# Side-chain choices for a nanobody against a YcnI-like protein

This site on a YcnI-like domain-containing protein from Gluconobacter posed a mixed chemical problem. Methionines and aromatic rings lay among acidic side chains and loop backbone, so a binder had to cover greasy surface without stranding polar groups away from water.

Target sequence: MNRQILLAVAGFASVLGTAHAANVTPVKPIEHHVCMALDAPDDVMMDTHHPISFMSAPDPSATVISDASVVMAIDTVEPKKNGYALAMTYTLQPAWISTKWLKPYSVVHPGVTCTPYVMSNGKLGFDFKHHQH

Starting nanobody: EVQLVESGGGVVQPGGSLRLSCAASFFLFSKYSMSWVRQAPGKGPEWVSSIDVHDGEPLYADSVKGRFTISRDNSKNTLYLQMNSLRPEDTALYYCAKELGPNGGYYDYSSQGTLVTVSS

The predicted pose of the binder on its target:
Amino acid sequence: MNRQILLAVAGFASVLGTAHAANVTPVKPIEHHVCMALDAPDDVMMDTHHPISFMSAPDPSATVISDASVVMAIDTVEPKKNGYALAMTYTLQPAWISTKWLKPYSVVHPGVTCTPYVMSNGKLGFDFKHHQH
Amino acid sequence: EVQLVESGGGVVQPGGSLRLSCAASFFLFSKYSMSWVRQAPGKGPEWVSSIDVHDGEPLYADSVKGRFTISRDNSKNTLYLQMNSLRPEDTALYYCAKELGPNGGYYDYSSQGTLVTVSS
């Protein structure tokens, strides 16, 4: 797998190309899913007493599966329910996430195209492509 | 904006050890997977090691497995690379990188790098 790091200078801002660990590579895109970013204020994101979580059902009282990821694959076929969207965990299992802090990935990260993938280790991953204006 | 500042490079004899640190600021460090990458003179970037946010599982390039250990301390926003049994071919500019998502290899920010020279 080709690895490319594009470094922006000064102030440690950088734009990186694509690169993969030698033993984990993208296998196929996950159909009917789009990338969304978890875009909440820092104090909400880091609140260990009220973490933003993947839930077993579209209900705030449902069983917590795990903490939500900062980038997620969101199902485009399943309708939102009770303010929740169907998502996919790191292990490719269905989970529900509150839509309160979800935004399209490209809105939060302008100039970056994100596509969810099944990775060669059987886990969820993403392909990111940077664009210039 | 995201800031990554590495330290701990230097000159060491073959068989020696070094420990690299990467201090992170201005992003939620504990929410992101992190990697070490190196670039030897005249070569392209080579992935060295990653530590995943989901299970904390370390991954290593075959060339460093058994000699290098990646770790993180979320309370200090710091990533580490312990390098043991160093060889002349480990000579490179080492830098840390913030991953965009899981499974390593897609980075949006990196440090400037710290030089590691392994020579007698």
């Amino acid at each position: 797998m080709n690895r490319q790091i594009l470094l922006a200078v000064a102030g440690f801002a950088s734009v990186l190309g694509t690169a993969h660990a030698a033993n984990v590579t993208p296998v196929k895109p996950i159909e009917h899913h789009v990338c969304m970013a978890l875009d909440a204020p820092d104090d909400v994101m880091m609140d260990t007493h009220h973490p933003i979580s993947f839930m077993s059902a579209p209900d705030p009282s449902a069983t917590v599966i795990s903490d939500a990821s900062v980038v997620m694959a969101i199902d485009t076929v399943e309708p939102k329910k009770n303010g929740y969207a169907l998502a996919m965990t790191y292990t490719l299992q269905p989970a529900w996430i509150s839509t309160k802090w979800l935004k399209p990935y490209s809105v939060v990260h302008p100039g970056v195209t994100c596509t969810p993938y099944v990775m060669s280790n059987g886990k969820l991953g993403f392909d990111f492509k940077h664009h210039q204006h | 904006e995201v800031q990554l500042v590495e330290s701990g490079g230097g000159v060491v004899q073959p068989g020696g050890s070094l420990r690299l640190s990467c201090a992170a600021s201005f992003f939620l460090f504990s929410k992101y997977s992190m990697s070490w990458v190196r670039q030897a003179p005249g070569k392209g970037p080579e992935w060295v090691s990653s530590i995943d946010v989901h299970d904390g599982e370390p991954l290593y390039a075959d060339s460093v497995k058994g000699r290098f250990t990646i770790s993180r301390d979320n309370s200090k926003n710091t990533l580490y690379l312990q390098m043991n049994s160093l060889r002349p071919e480990d000579t490179a500019l080492y830098y840390c990188a913030k991953e965009l998502g899981p499974n390593g290899g897609y980075y949006d920010y990196s440090s400037q790098g710290t030089l590691v020279t392994v020579s007698s």

All structures and outcomes here are a model's predictions, plausible but untested by experiment. Numbering runs sequentially along each chain and follows no antibody scheme. Each candidate was built on the incumbent, the best design so far, and compared with it.

## CDR1 and the CDR3 tyrosines

The first candidate carried L28N in CDR1, where leucine had rested against the target's helical residues D42, M45 and M46. The prediction suggested far poorer binding. No reliable pose emerged, but a polar amide was probably a poor partner for two methionines.

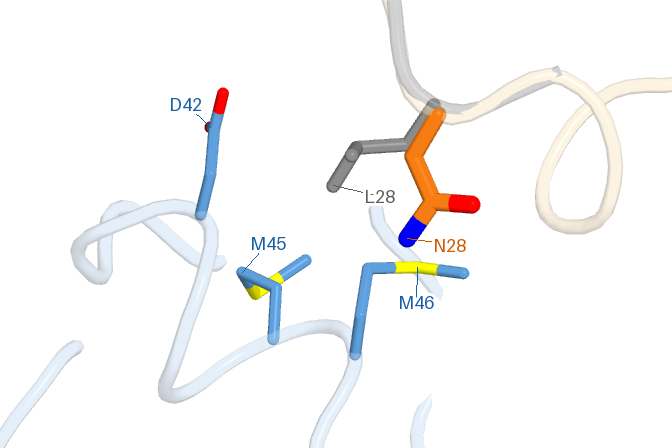
L28N laid onto the earlier design's pose, with the old side chain gray, the new one orange and target residues D42, M45 and M46 blue. These views use one predicted model apiece and draw its polar contacts as dashes; only those that persist from model to model count as bonds in the text.

Y107W enlarged a CDR3 ring that had touched the target's I5 and L16. Predicted binding dropped. The complex could not be placed with confidence, so a poor fit for the bulkier indole was only a guess.

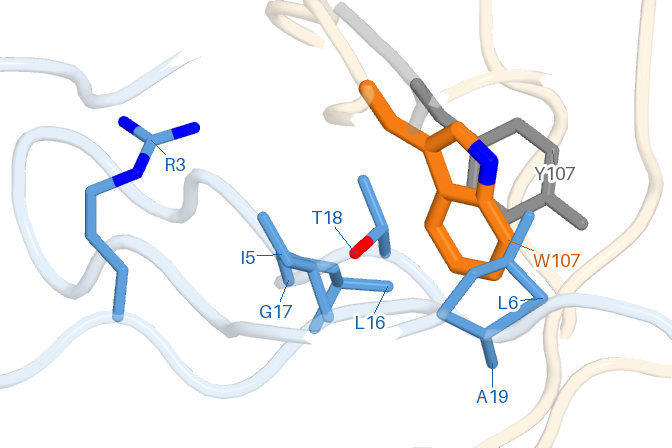
Y107W with target residues including I5, L16 and A19.

Y106R replaced the neighboring tyrosine, which had contacted the target's T18, H20, D127 and F128 and hydrogen-bonded to D127. This candidate was expected to fall far short of the incumbent. Its pose was uncertain. Arginine could in principle pair with aspartate, but it probably could not reproduce the ring's packing.

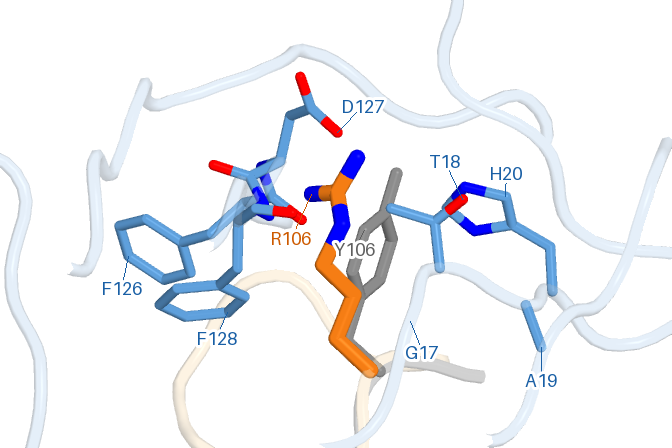
Y106R laid onto the earlier design's pose, near target residues T18, H20, D127 and F128.

L28A shortened the leucine lying against the target's D42, M45 and M46. It appeared highly detrimental to predicted binding, and no dependable pose resulted. Together with L28N, this suggested that the helical patch needed nonpolar bulk, more than a methyl group could supply.

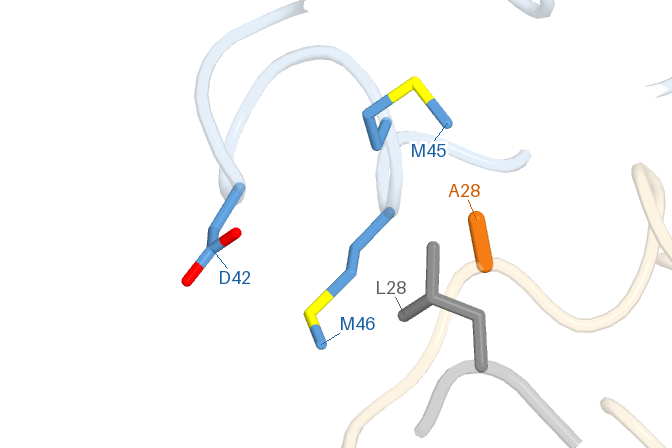
L28A beside target residues D42, M45 and M46.

Y106I put a branched hydrocarbon in place of the ring that had met the target's T18, H20, D127 and F128. The change decreased computed affinity, though less than arginine had. The new contacts were unresolved. Isoleucine may have preserved some greasy character, but it had no hydroxyl to offer D127.

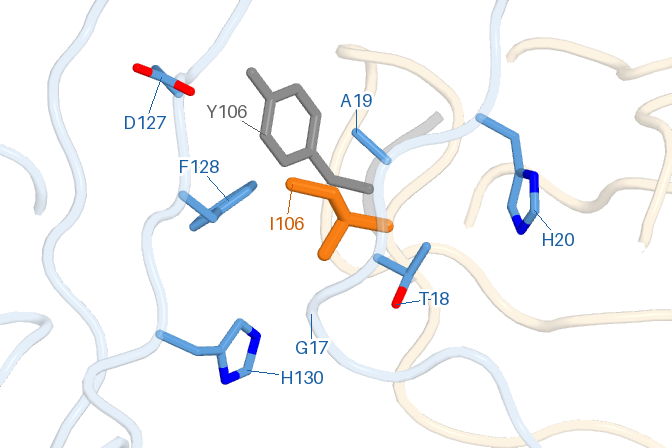
Y106I with target residues including T18, H20, D127 and F128.

The next candidate combined L28A with G105L. Leucine had covered the target's helical patch, while the CDR3 glycine had made a backbone-to-backbone hydrogen bond with the target's A19. Modelled affinity fell. The loss was milder than with L28A alone, but without a trustworthy pose, no contact could explain the difference.

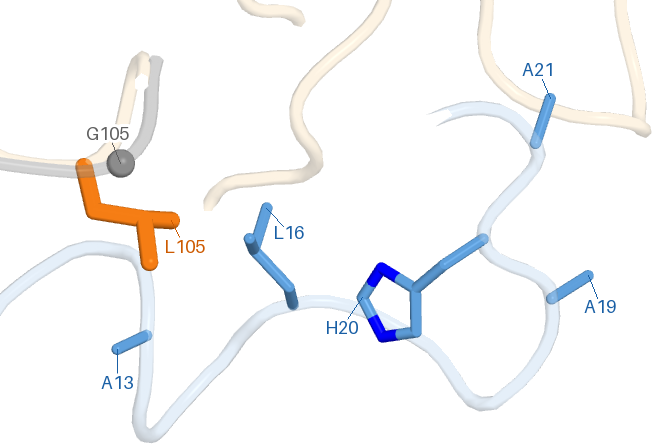
G105L near target residues L16, A19, H20 and A21.

## CDR3 and the surface around target Y90

N103G and Y107F came together. The binder's N103 had touched the target's V24 and M119 and hydrogen-bonded to Y90, N121 and the L124 backbone, while its Y107 had met the target's I5 and L16. The calculation suggested essentially unchanged binding, and the incumbent stayed.

In a shifted pose, G103 only grazed the target's M119, F107 made a backbone hydrogen bond with the target's R3, and binder P102 left target Y90. The asparagine's hydrogen bonds may have been worth less than they looked, although the two substitutions could also have offset each other.

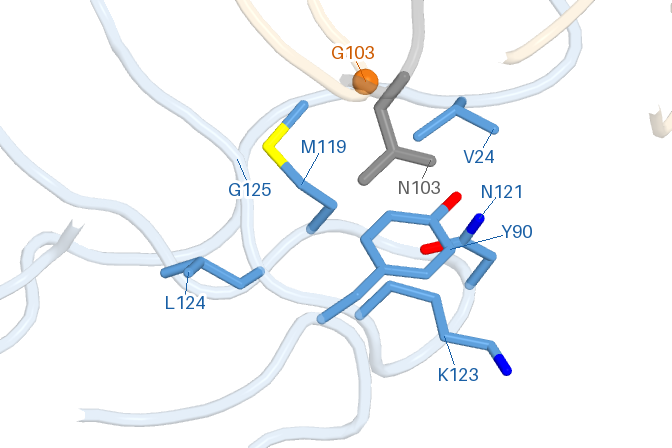
N103G among target residues V24, Y90, M119, N121 and L124.

Another pair was H54Y in CDR2 and Y109V at the end of CDR3. Histidine had hydrogen-bonded to the target's S69 and leaned on Y90, and tyrosine had touched the target's A13. Predicted binding rose, and this candidate became the incumbent.

Y54 lay against the target's S69 and Y90, and V109 against its F12. Binder D55 also gained contact with target Y90, while binder Y107 lost target L16. A broader ring at 54 or a compact hydrophobe at 109 could have improved packing, but neither was tested alone.

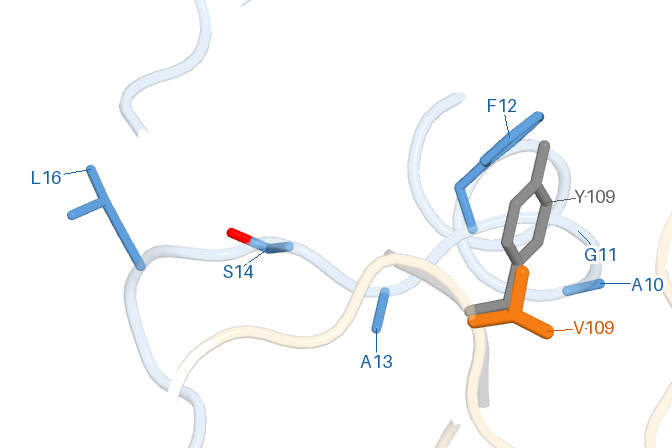
Y109V with target residues including F12 and A13.

V109E placed a carboxylate where valine had met the target's F12. The variant was expected to bind far less well than the incumbent. No convincing pose was found. The likely cost was stripping water from a charge beside a nonpolar ring.

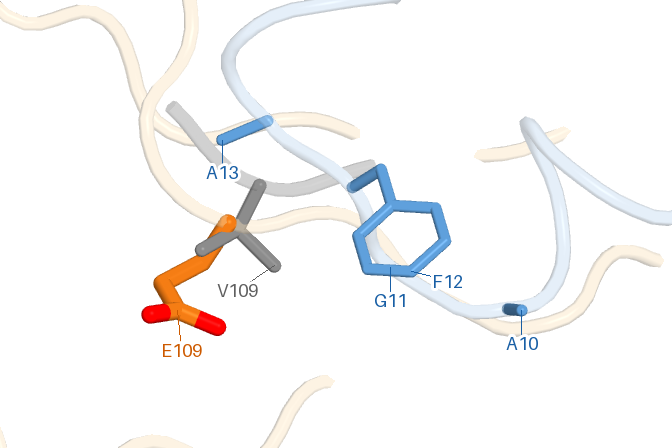
V109E near target residues A10, G11, F12 and A13.

D55R and P102R introduced two arginines. Aspartate had touched the target's Y90 and formed a salt bridge with K123, and proline had nestled against the target's Y90 and F126. In the model, the pair appeared severely detrimental to binding, and the geometry was left in doubt. Repulsion from the lysine and disruption of the proline's snug fit were both plausible, but their effects could not be separated.

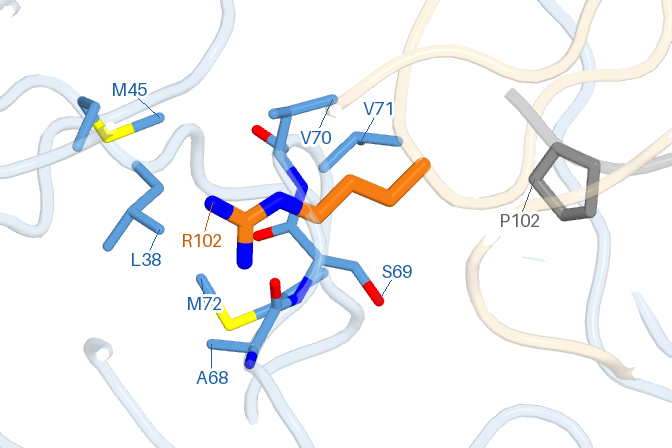
P102R laid onto the earlier design's pose, with target residues including M45, S69, V70 and V71.

## The contact with target V70

Y32H altered the CDR1 tyrosine that had covered the target's V70. It sharply decreased predicted affinity. The model settled on no firm pose, but the smaller, more polar imidazole presumably shielded the valine less well.

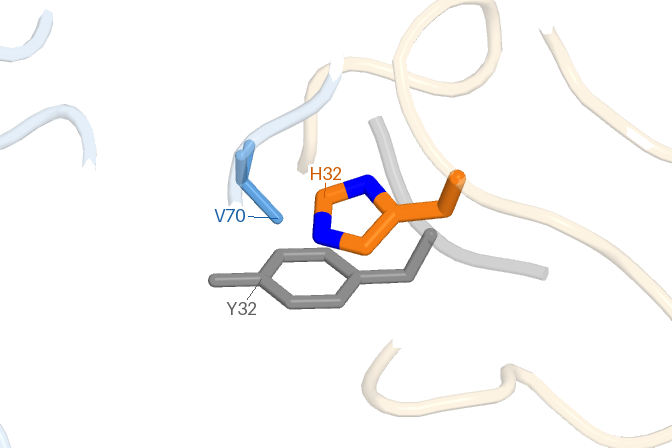
Y32H beside target residue V70.

## CDR2 and CDR3 against the target's loops

N103I replaced an asparagine that, in this incumbent, touched the target's V24 and M119 without its earlier hydrogen bonds. Computed affinity rose, and the substitution was carried forward.

I103 itself only brushed the target's V24. The pose shifted, with binder P102 gaining target G125 and binder Y106 losing target H20. The benefit may have come from this reseating or from removing an unsatisfied amide, since isoleucine's own contacts explained little.

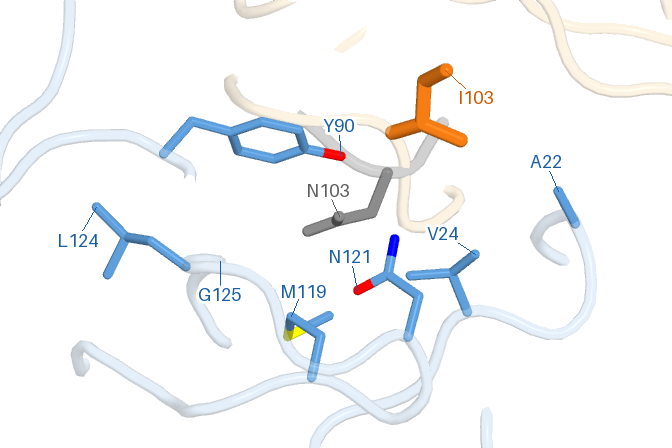
N103I with target residues including V24, Y90, M119 and G125.

D52I exchanged a CDR2 aspartate that hydrogen-bonded to the target's Y90. The prediction pointed to much poorer binding. Isoleucine still touched Y90, but the binder moved: its I103 gained a backbone hydrogen bond with target F126, while its K31 lost target M46 and its P102 lost target G125. The polar link to Y90 had probably helped to orient the whole interface.

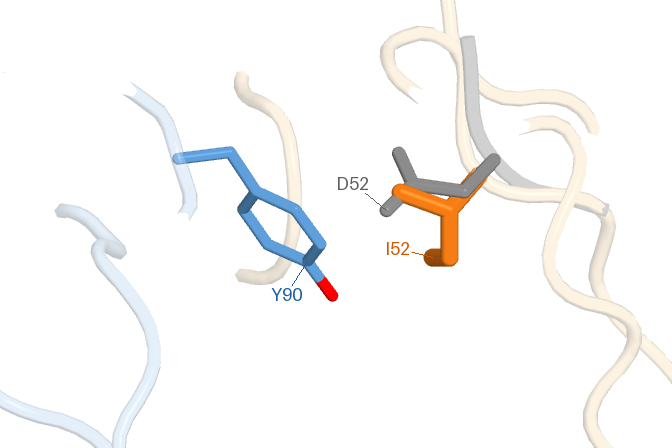
D52I beside target residue Y90.

Y107L replaced a tyrosine that by then rested on the target's A19. Modelled binding dropped steeply. Leucine made only glancing contact with the target's L16 and H130, and in the altered pose the binder's L28, K31 and Y54 lost their packing against target D42, M46 and S69, respectively. Position 107 thus seemed to influence how the other loops sat.

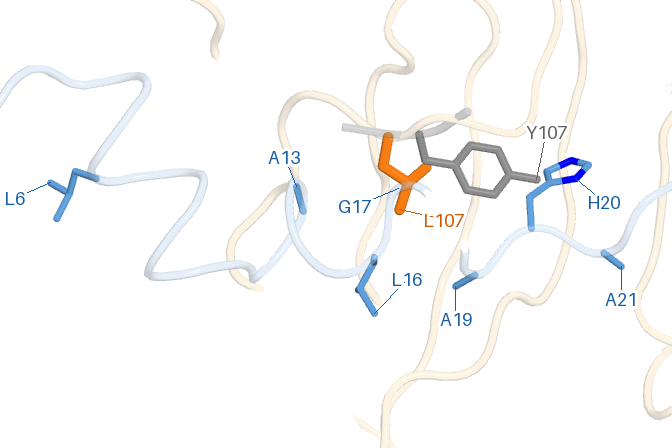
Y107L with target residues including L16, A19 and H20.

Y107F removed just the hydroxyl from that same tyrosine on the target's A19. The candidate was expected to trail the incumbent by a wide margin. Phenylalanine lay against the target's L16, and the pose again shifted. The hydroxyl evidently mattered here, though no hydrogen bond accounted for it. Because Y107F with N103G had been neutral in the starting design, its cost probably depended on the surrounding sequence.

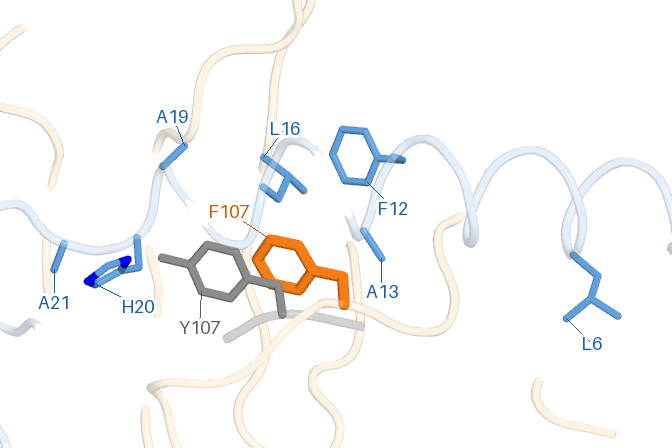
Y107F with target residues including F12, L16 and A19.

D52N converted the aspartate bonded to the target's Y90 into an amide. Predicted affinity rose, making this the new incumbent. N52 kept the hydrogen bond to Y90. Read alongside D52I, this suggested that the position needed a polar partner for tyrosine, and that a neutral one cost less to remove from water.

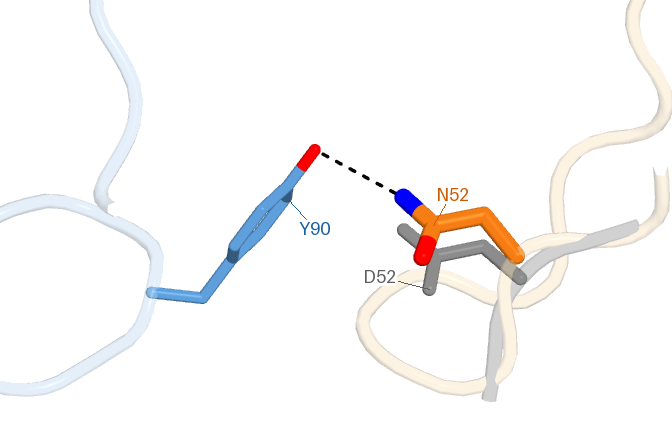
D52N beside target residue Y90.

## The whole interface

The best design overall carried D52N, H54Y, N103I and Y109V. It was predicted to bind far better than the start, with a confidently modelled interface.

Its sequence: EVQLVESGGGVVQPGGSLRLSCAASFFLFSKYSMSWVRQAPGKGPEWVSSINVYDGEPLYADSVKGRFTISRDNSKNTLYLQMNSLRPEDTALYYCAKELGPIGGYYDVSSQGTLVTVSS

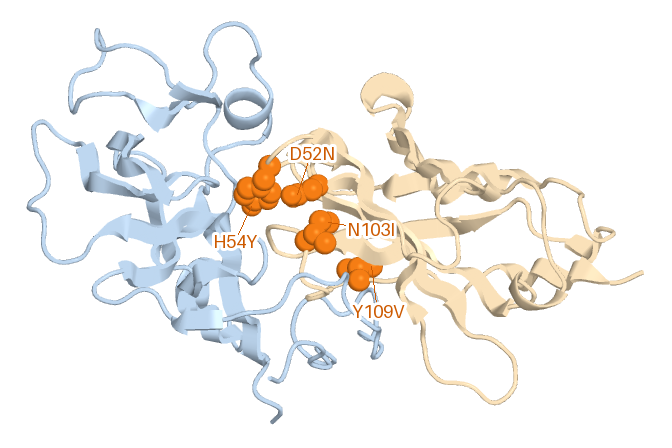
The final complex, with the target pale blue, the binder pale orange and side chains that differ from the start as orange spheres.

The predictions favored a binder that engaged three patches. Against the target's M45, M46 and V70, they preferred nonpolar bulk at binder position 28 and tyrosine at 32, with K31 bonding to the target's M45 backbone. Around target Y90, they preferred a neutral hydrogen-bonding residue at binder position 52, alongside packing from Y54, D55 and P102. On the target strand bearing D127 and F128, they preferred tyrosine at binder position 106, supplying both a ring and a hydroxyl, with L100 also covering F128.

Elsewhere in CDR3, the predictions favored isoleucine over asparagine at 103 and retention of tyrosine at 107, even though neither was a main contact in the final pose. Valine at 109 was favored as a pair with Y54. They argued against small or polar residues at 28, histidine at 32, a purely greasy side chain at 52, an acid at 109, and arginine at 106 or at 55 and 102 together.